Side-chain swaps in a minibinder for a bacterial acylphosphatase

The target was an acylphosphatase from the candidate phyla of Bacteria, a member of a family of small enzymes that hydrolyze acyl phosphates. The binder was a helical protein of 73 residues.

Target sequence: MKTYEILVKGYVQGVGFRYFVQRLAKKIGVKGYVKNLYSGDVLIIAQGENFQLEDFLKRVKTEHPYAEVNEMLIKEIQSSEFDDFTIEY

Starting binder: SLEELLNTENSGKKRTLVGILEKVDPNADEGDKIFVVKLFANKGLDKVMDFFEKVYGLDDEEIKFYKKLVKSQ

In silico complex, binder last:
Amino acid sequence: MKTYEILVKGYVQGVGFRYFVQRLAKKIGVKGYVKNLYSGDVLIIAQGENFQLEDFLKRVKTEHPYAEVNEMLIKEIQSSEFDDFTIEY
Amino acid sequence: SLEELLNTENSGKKRTLVGILEKVDPNADEGDKIFVVKLFANKGLDKVMDFFEKVYGLDDEEIKFYKKLVKSQ
């Protein structure tokens, strides 16, 4: 089990991206949260097994037909255990 | 502004689409609402239904229901 901090850059706010990310995370079994940043970027904290995180990252980058994900900056972090995937503010 | 967009052609349909968005995503903000209204105005109802299906995961029955609801406005 690992935790990633993911900074998503591009046209990613105002297109239901946070809801899409939450729905995808729940489907795969990834825990954590997603929030909009004042920069226009989206922050994702994603916790799961390696195979879950690999699937999640691929789908976040490619599967929203109305967003444009230009860059994802990924860093492994230490965290407490999450039990759900939420939208934060 | 969102209000300016809602007070133009197809006001009833636009307001209905915003209501649908608010129901499926209680966290929707003004930018999310503006996007849906502009998508409708520029690309039409079928494109908005595709957006709801692919982004919000609405199923065929929900899409059929909401499409009829918007058309009735």
């Amino acid at each position: 089990m690992k935790t990633y901090e993911i900074l998503v850059k591009g046209y990613v706010q105002g297109v239901g991206f946070r809801y899409f990310v939450q729905r995808l995370a729940k489907k795969i079994g990834v825990k954590g949260y997603v929030k909009n940043l004042y920069s226009g970027d989206v922050l994702i904290i994603a916790q799961g097994e390696n195979f879950q995180l690999e699937d999640f990252l691929k789908r976040v980058k490619t599967e929203h037909p109305y967003a444009e994900v230009n860059e994802m900056l990924i860093k492994e972090i230490q965290s407490s255990e999450f039990d759900d995937f939420t939208i934060e503010y | 502004s969102l209000e300016e967009l809602l007070n133009t052609e197809n006001s009833g349909k636009k307001r209905t689409l915003v209501g649908i968005l608010e129901k499926v995503d209680p966290n929707a903000d003004e930018g999310d609402k503006i996007f849906v209204v502009k998508l409708f105005a520029n690309k039409g109802l079928d494109k908005v239904m595709d957006f709801f299906e692919k982004v919000y995961g609405l199923d065929d029955e929900e899409i059929k229901f909401y499409k009829k609801l918007v058309k009735s406005q």

The site on the target included a loop running through G14, V15 and G16, a helix bearing R18, Y19 and R23, a loop carrying H64, P65 and Y66, and the terminal Y89. The binder met it with its third and fourth helices and the loop before them. All structures and outcomes described here were computed, and none was measured in an experiment.

Each step altered the reference, meaning the best design so far. Only a variant that came out ahead in the prediction replaced it.

The first step, F51Y in the binder's fourth helix, increased predicted affinity. Phenylalanine had rested against target V15 and Y66. Tyrosine kept those contacts and added a hydrogen bond to the V15 backbone, so its hydroxyl plausibly found a polar partner without sacrificing ring packing. Binder V55 also gained contact with target P65, while binder D50 lost its hydrogen bond to target Y66. This variant became the reference.

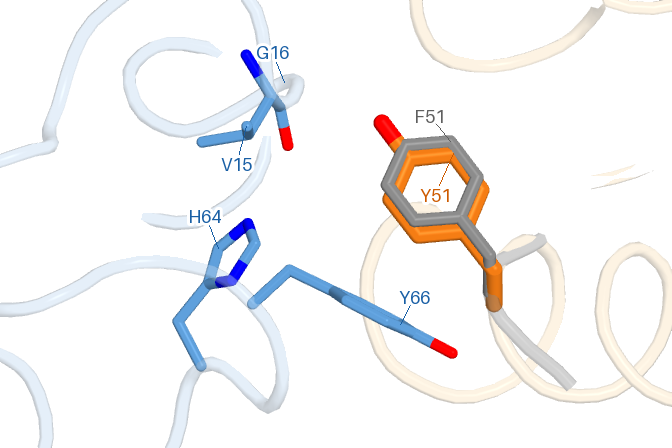
Binder swap F51Y beside target V15, G16, H64 and Y66, with the old side chain gray, the new one orange and target residues blue. Only one of the repeated predictions is pictured each time, with dashes for its possible hydrogen bonds; some don't hold up in repeat predictions, and the text doesn't count them.

G31R, in the third helix, was expected to help. Glycine had only grazed target G14, whereas arginine reached target Q13, lying against it and forming a hydrogen bond. Binder D32 lost its salt bridge to target R18. The added reach may have outweighed that loss, and replacing glycine can also steady a helix. R31 was carried forward.

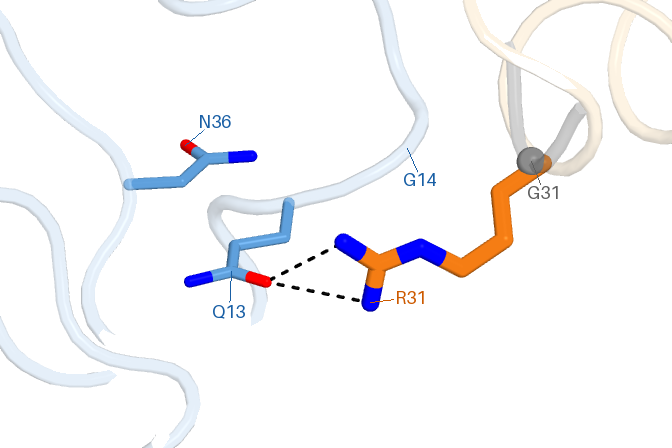
G31R with target Q13, G14 and N36.

The third-helix swaps D32E and F35E together had a strongly negative predicted effect. Binder D32 had hydrogen-bonded to the backbone of target V15 and G16, but the longer glutamate kept only the G16 bond. At binder position 35, glutamate gave up the ring's contacts with target V15 and Y66. Both a poorer polar fit and a charge beside a nonpolar patch could have contributed.

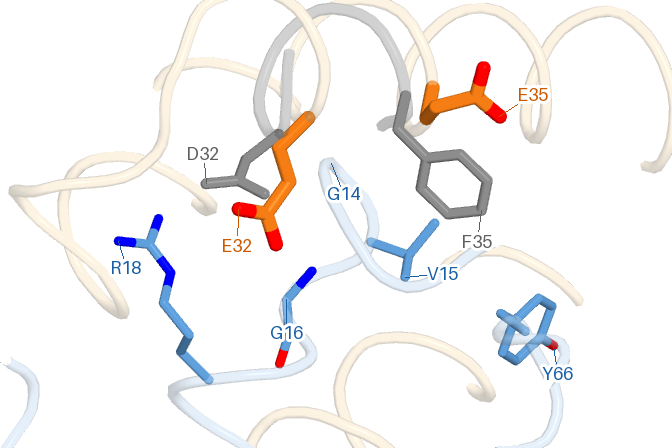
D32E and F35E with target G14, V15, G16, R18 and Y66.

With K54F and V55A in the fourth helix, predicted affinity fell sharply. The new phenylalanine spread across target F20, E63, H64 and P65, more surface than lysine had covered. Alanine, however, lost valine's contacts with target H64 and P65. Extra contact at one position may have been a poor substitute for a close fit at the next, although the paired swaps left the cause open.

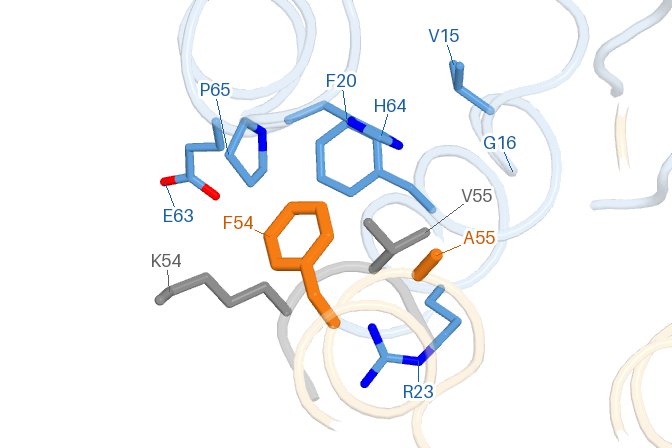
K54F and V55A with target G16, F20, R23, E63, H64 and P65.

K71E left predicted affinity essentially unchanged. This position in the binder's fifth helix had no lasting contact with the target as either residue, which probably explained why reversing its charge mattered little. Binder R31 lost its packing against target Q13 without an evident cost.

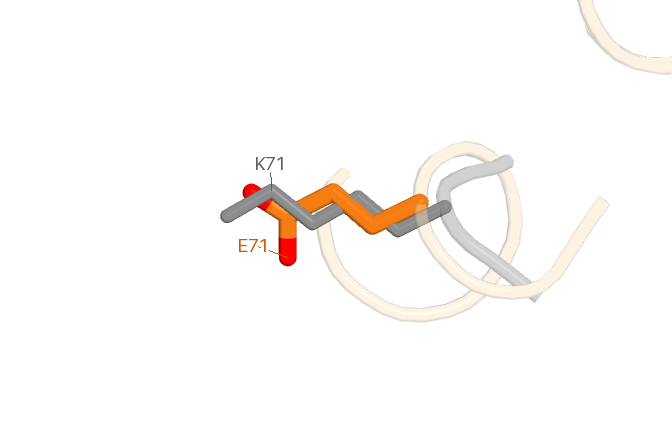
K71E, with no target residue near enough to be drawn.

The fourth-helix pair K47A and Y51F came out level with the reference in the prediction. Lysine and alanine both merely brushed target Y66. Phenylalanine retained the contacts with target V15 and Y66 but lost the hydrogen bond to the V15 backbone. The hydroxyl therefore seemed dispensable in this setting, despite its earlier benefit. The reference kept K47 and Y51.

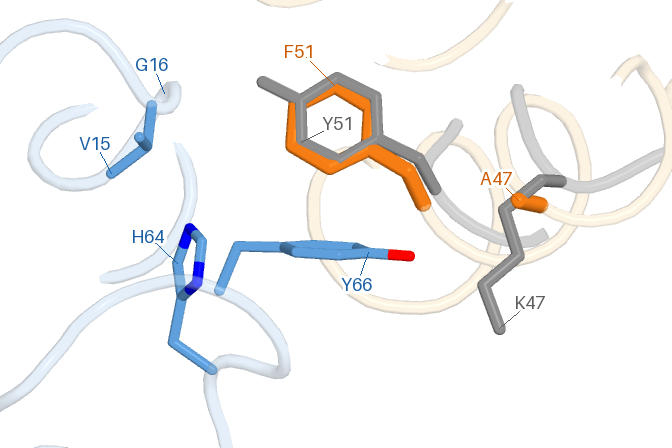
K47A and Y51F with target V15, G16, H64 and Y66.

The predicted effect of K67R was negligible. This fifth-helix swap preserved a positive charge at a position where neither side chain consistently met the target. Binder R31 again eased away from target Q13.

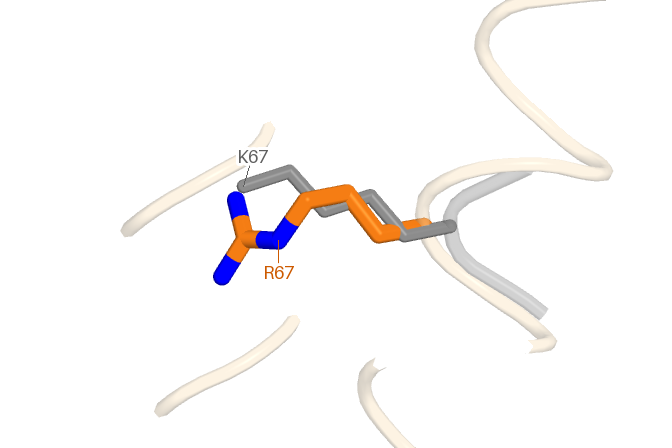
K67R, with no target residue close enough to show.

V55E was expected to hurt severely. Binder V55 had nestled against target G16, H64 and P65, with its backbone hydrogen-bonded to target R23. The glutamate variant could not be placed reliably on the target, so its contacts were unknown. A likely explanation was the cost of pushing a longer, charged group into a space suited to a compact nonpolar one.

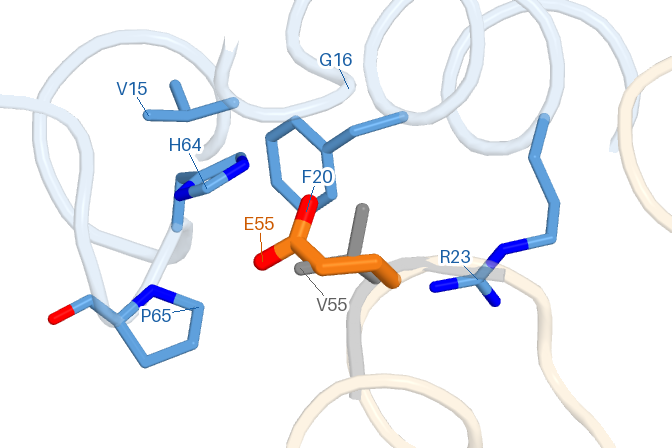
V55E laid onto the earlier design's pose, with target V15, G16, F20, R23, H64 and P65.

N27H and L45I together came out ahead in the prediction. In the binder's loop, asparagine had touched and hydrogen-bonded to target Y89. Histidine preserved both interactions, reached target I87 and used its backbone to hydrogen-bond to target R18. Its flat, polar ring seemed well suited to this mixed surface. Position 45, in the fourth helix, made no persistent target contact before or after, while binder Y56 gained contact with target G16. The contacts pointed toward histidine, but the swaps were never separated, and both entered the reference.

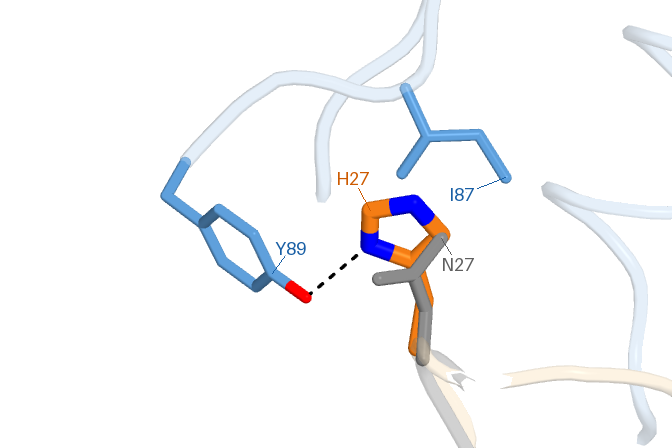
N27H with target I87 and Y89.

Predicted affinity decreased greatly with F35L. Binder F35 had spanned target V15 and Y66, but leucine reached only V15. The loss spread: binder Y51 no longer lay against target V15, binder R31 loosened from target Q13, and the salt bridge from binder D29 to target R18 disappeared. Nonpolar character alone was apparently insufficient, and the breadth of the ring probably supported the surrounding interface.

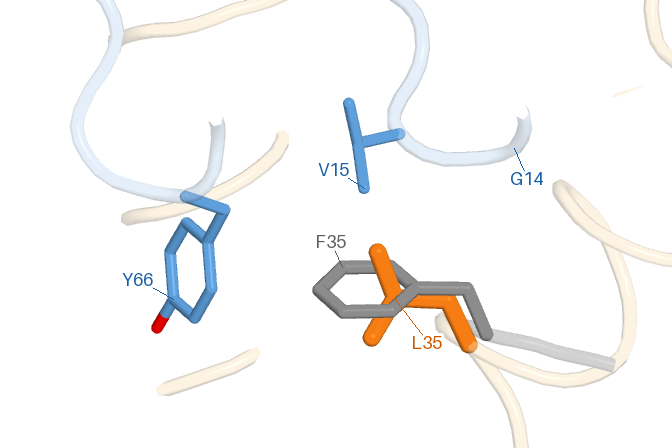
F35L with target G14, V15 and Y66.

Combining L39R in the third helix with Y56K in the fourth put the design far behind in the prediction. Arginine still touched target Y66, as leucine had, and lysine kept tyrosine's contact with target Y19 while losing G16. These modest changes did little to explain so large a drop. Added positive charge near a site containing target R18 and R23 was one possibility, but neither swap was isolated.

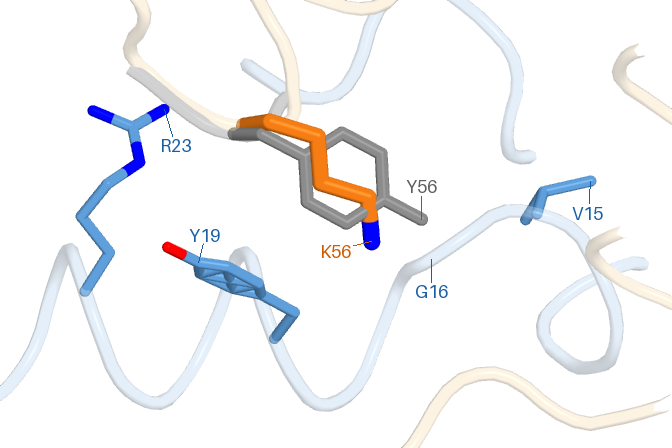
Y56K with target V15, G16, Y19 and R23.

G57N, in the loop after the fourth helix, had a negative predicted effect. Asparagine lay against target R23, which glycine had hardly reached. Yet binder D32 lost its hydrogen bond to the target V15 backbone, and binder V55 and Y56 lost contact with target P65 and G16, respectively. Glycine often permits a tight turn at a helix end, so replacing it may have shifted its neighbors.

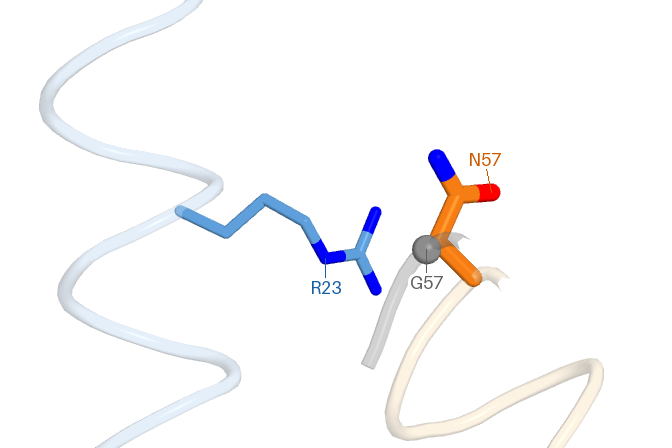
G57N beside target R23.

The pairing of Y51F with V55I was expected to hurt substantially. Phenylalanine again lacked the hydrogen bond to the target V15 backbone. Isoleucine kept valine's contacts and added target Y66, while binder Y56 lost target G16. Because Y51F had been tolerated alongside K47A, suspicion fell on crowding by the larger isoleucine, though it was not tested alone.

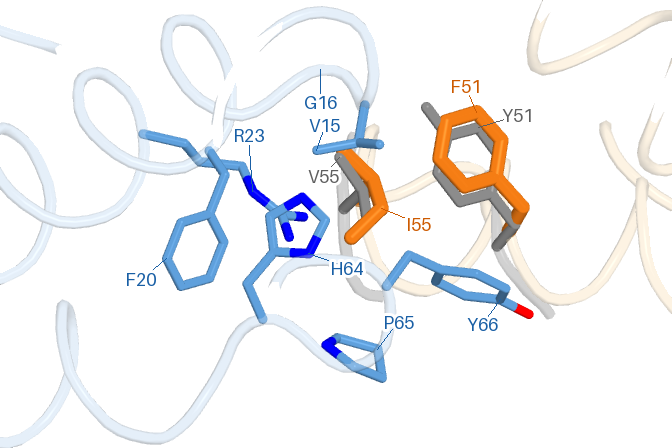
Y51F and V55I with target V15, G16, H64, P65 and Y66.

R31S lowered predicted affinity. Serine only skimmed target G14 and lost arginine's hydrogen bond and packing with target Q13, although binder D32 regained its salt bridge to target R18. The lost reach may have contributed, as may serine's weaker tendency to form a helix.

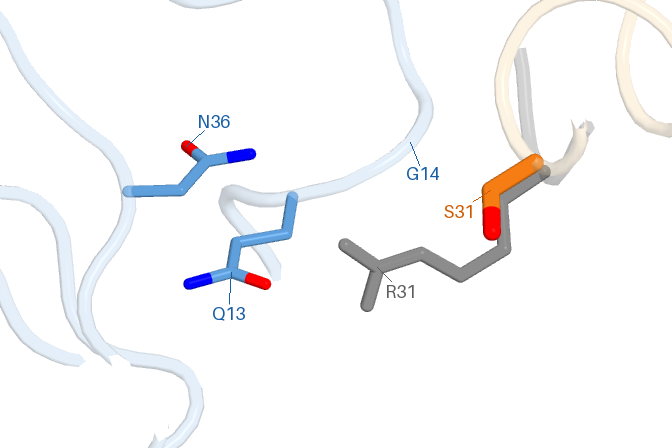
R31S with target Q13, G14 and N36.

For Y56N, the prediction showed no appreciable change. Binder Y56 had rested against target G16 and Y19, whereas asparagine made only glancing contact with target Y19 and R23. New interactions elsewhere, including a hydrogen bond from the backbone of binder V24 to target Y19, may have compensated. The large ring did not appear essential.

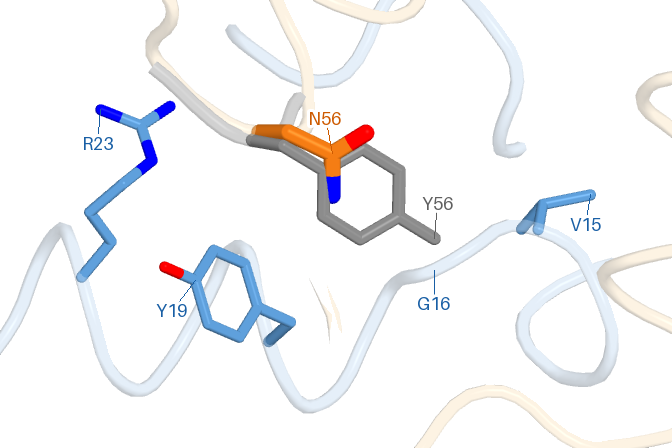
Y56N with target V15, G16, Y19 and R23.

Y56H was expected neither to help nor to hurt. The smaller ring stayed against target Y19 but no longer reached G16. Together with the asparagine result, this suggested that binder position 56 accepted varied, largely uncharged side chains. The reference retained tyrosine.

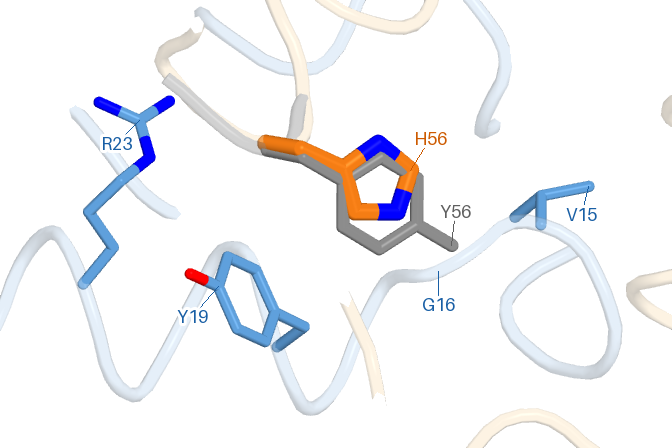
Y56H with target V15, G16, Y19 and R23.

The predicted effect of D32F was large and negative. Aspartate's hydrogen bonds to the backbone of target V15 and G16 vanished, and the ring settled against target V15 and Y66 instead. The binder shifted, with its H27 losing contact with target I87 and its hydrogen bonds to target R18 and Y89. A short carboxylate can accept hydrogen bonds from a loop's backbone amides, and that fit probably helped to position the binder.

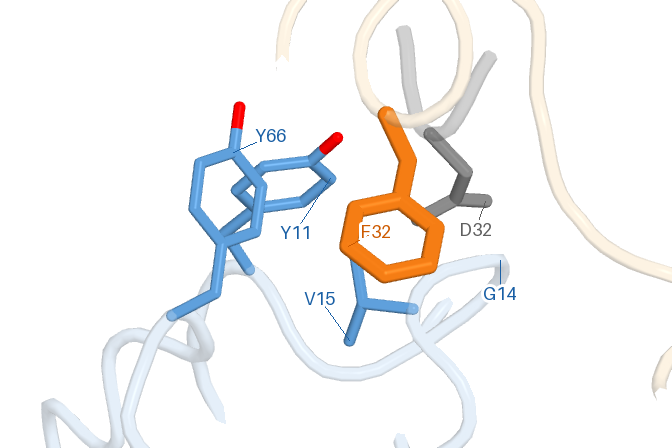
D32F, with the old binder laid onto the new pose, near target Y11, G14, V15 and Y66.

K47E held predicted affinity about steady. Glutamate lay against target Y66 and hydrogen-bonded to it, where lysine had scarcely made contact. Such a bond at the edge of an interface may gain little over bonding to water, so the swap offered no clear advantage and was not kept.

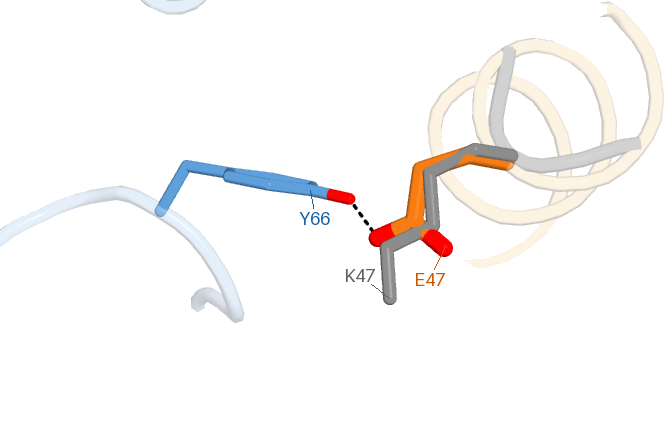
K47E beside target Y66.

R31N finished roughly even with the reference in the prediction. Like serine, asparagine lost target Q13 and only grazed G14, while binder D32 recovered its salt bridge to target R18. The contacts did not explain why asparagine was tolerated and serine was not, and helix preference could not either, since asparagine also favors helices poorly. Reaching Q13 thus appeared optional.

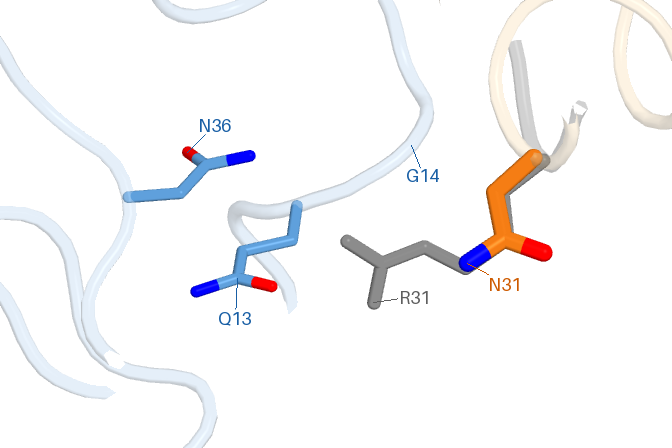
R31N with target Q13, G14 and N36.

The best design overall carried N27H, G31R, L45I and F51Y. It came out far ahead of the starting binder in the prediction, with a confidently modelled interface.

Final binder: SLEELLNTENSGKKRTLVGILEKVDPHADERDKIFVVKLFANKGIDKVMDYFEKVYGLDDEEIKFYKKLVKSQ

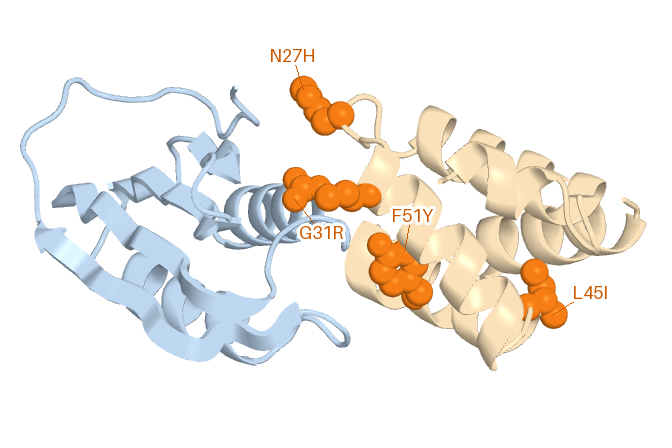
The whole final complex, with the target pale blue, the binder pale orange and side chains that differ from the start as orange spheres.

For this target, the predictions favored a closely fitted center. Binder position 32 needed a short aspartate against the backbone of target V15 and G16, and position 35 a phenylalanine spanning target V15 and Y66. Position 51 suited an aromatic ring on the same patch, with tyrosine helpful in one setting. Position 55 did best as valine against target G16, H64 and P65, with glycine at 57 just beyond the helix. Around this center, the favored design placed histidine at 27 near target I87 and Y89, arginine at 31 near Q13, and aspartate at 29 opposite R18. Binder positions 47, 56, 67 and 71 allowed some variety.

The predictions argued against charge at binder position 55, bulk at 32, loss of the ring at 35, serine at 31 and asparagine at 57. Less certainly, because the swaps came in pairs, they also disfavored resizing V55 and adding positive charge at 39 and 56 together. Additional contacts were not enough in themselves, and the favored designs extended the interface while preserving its central fit.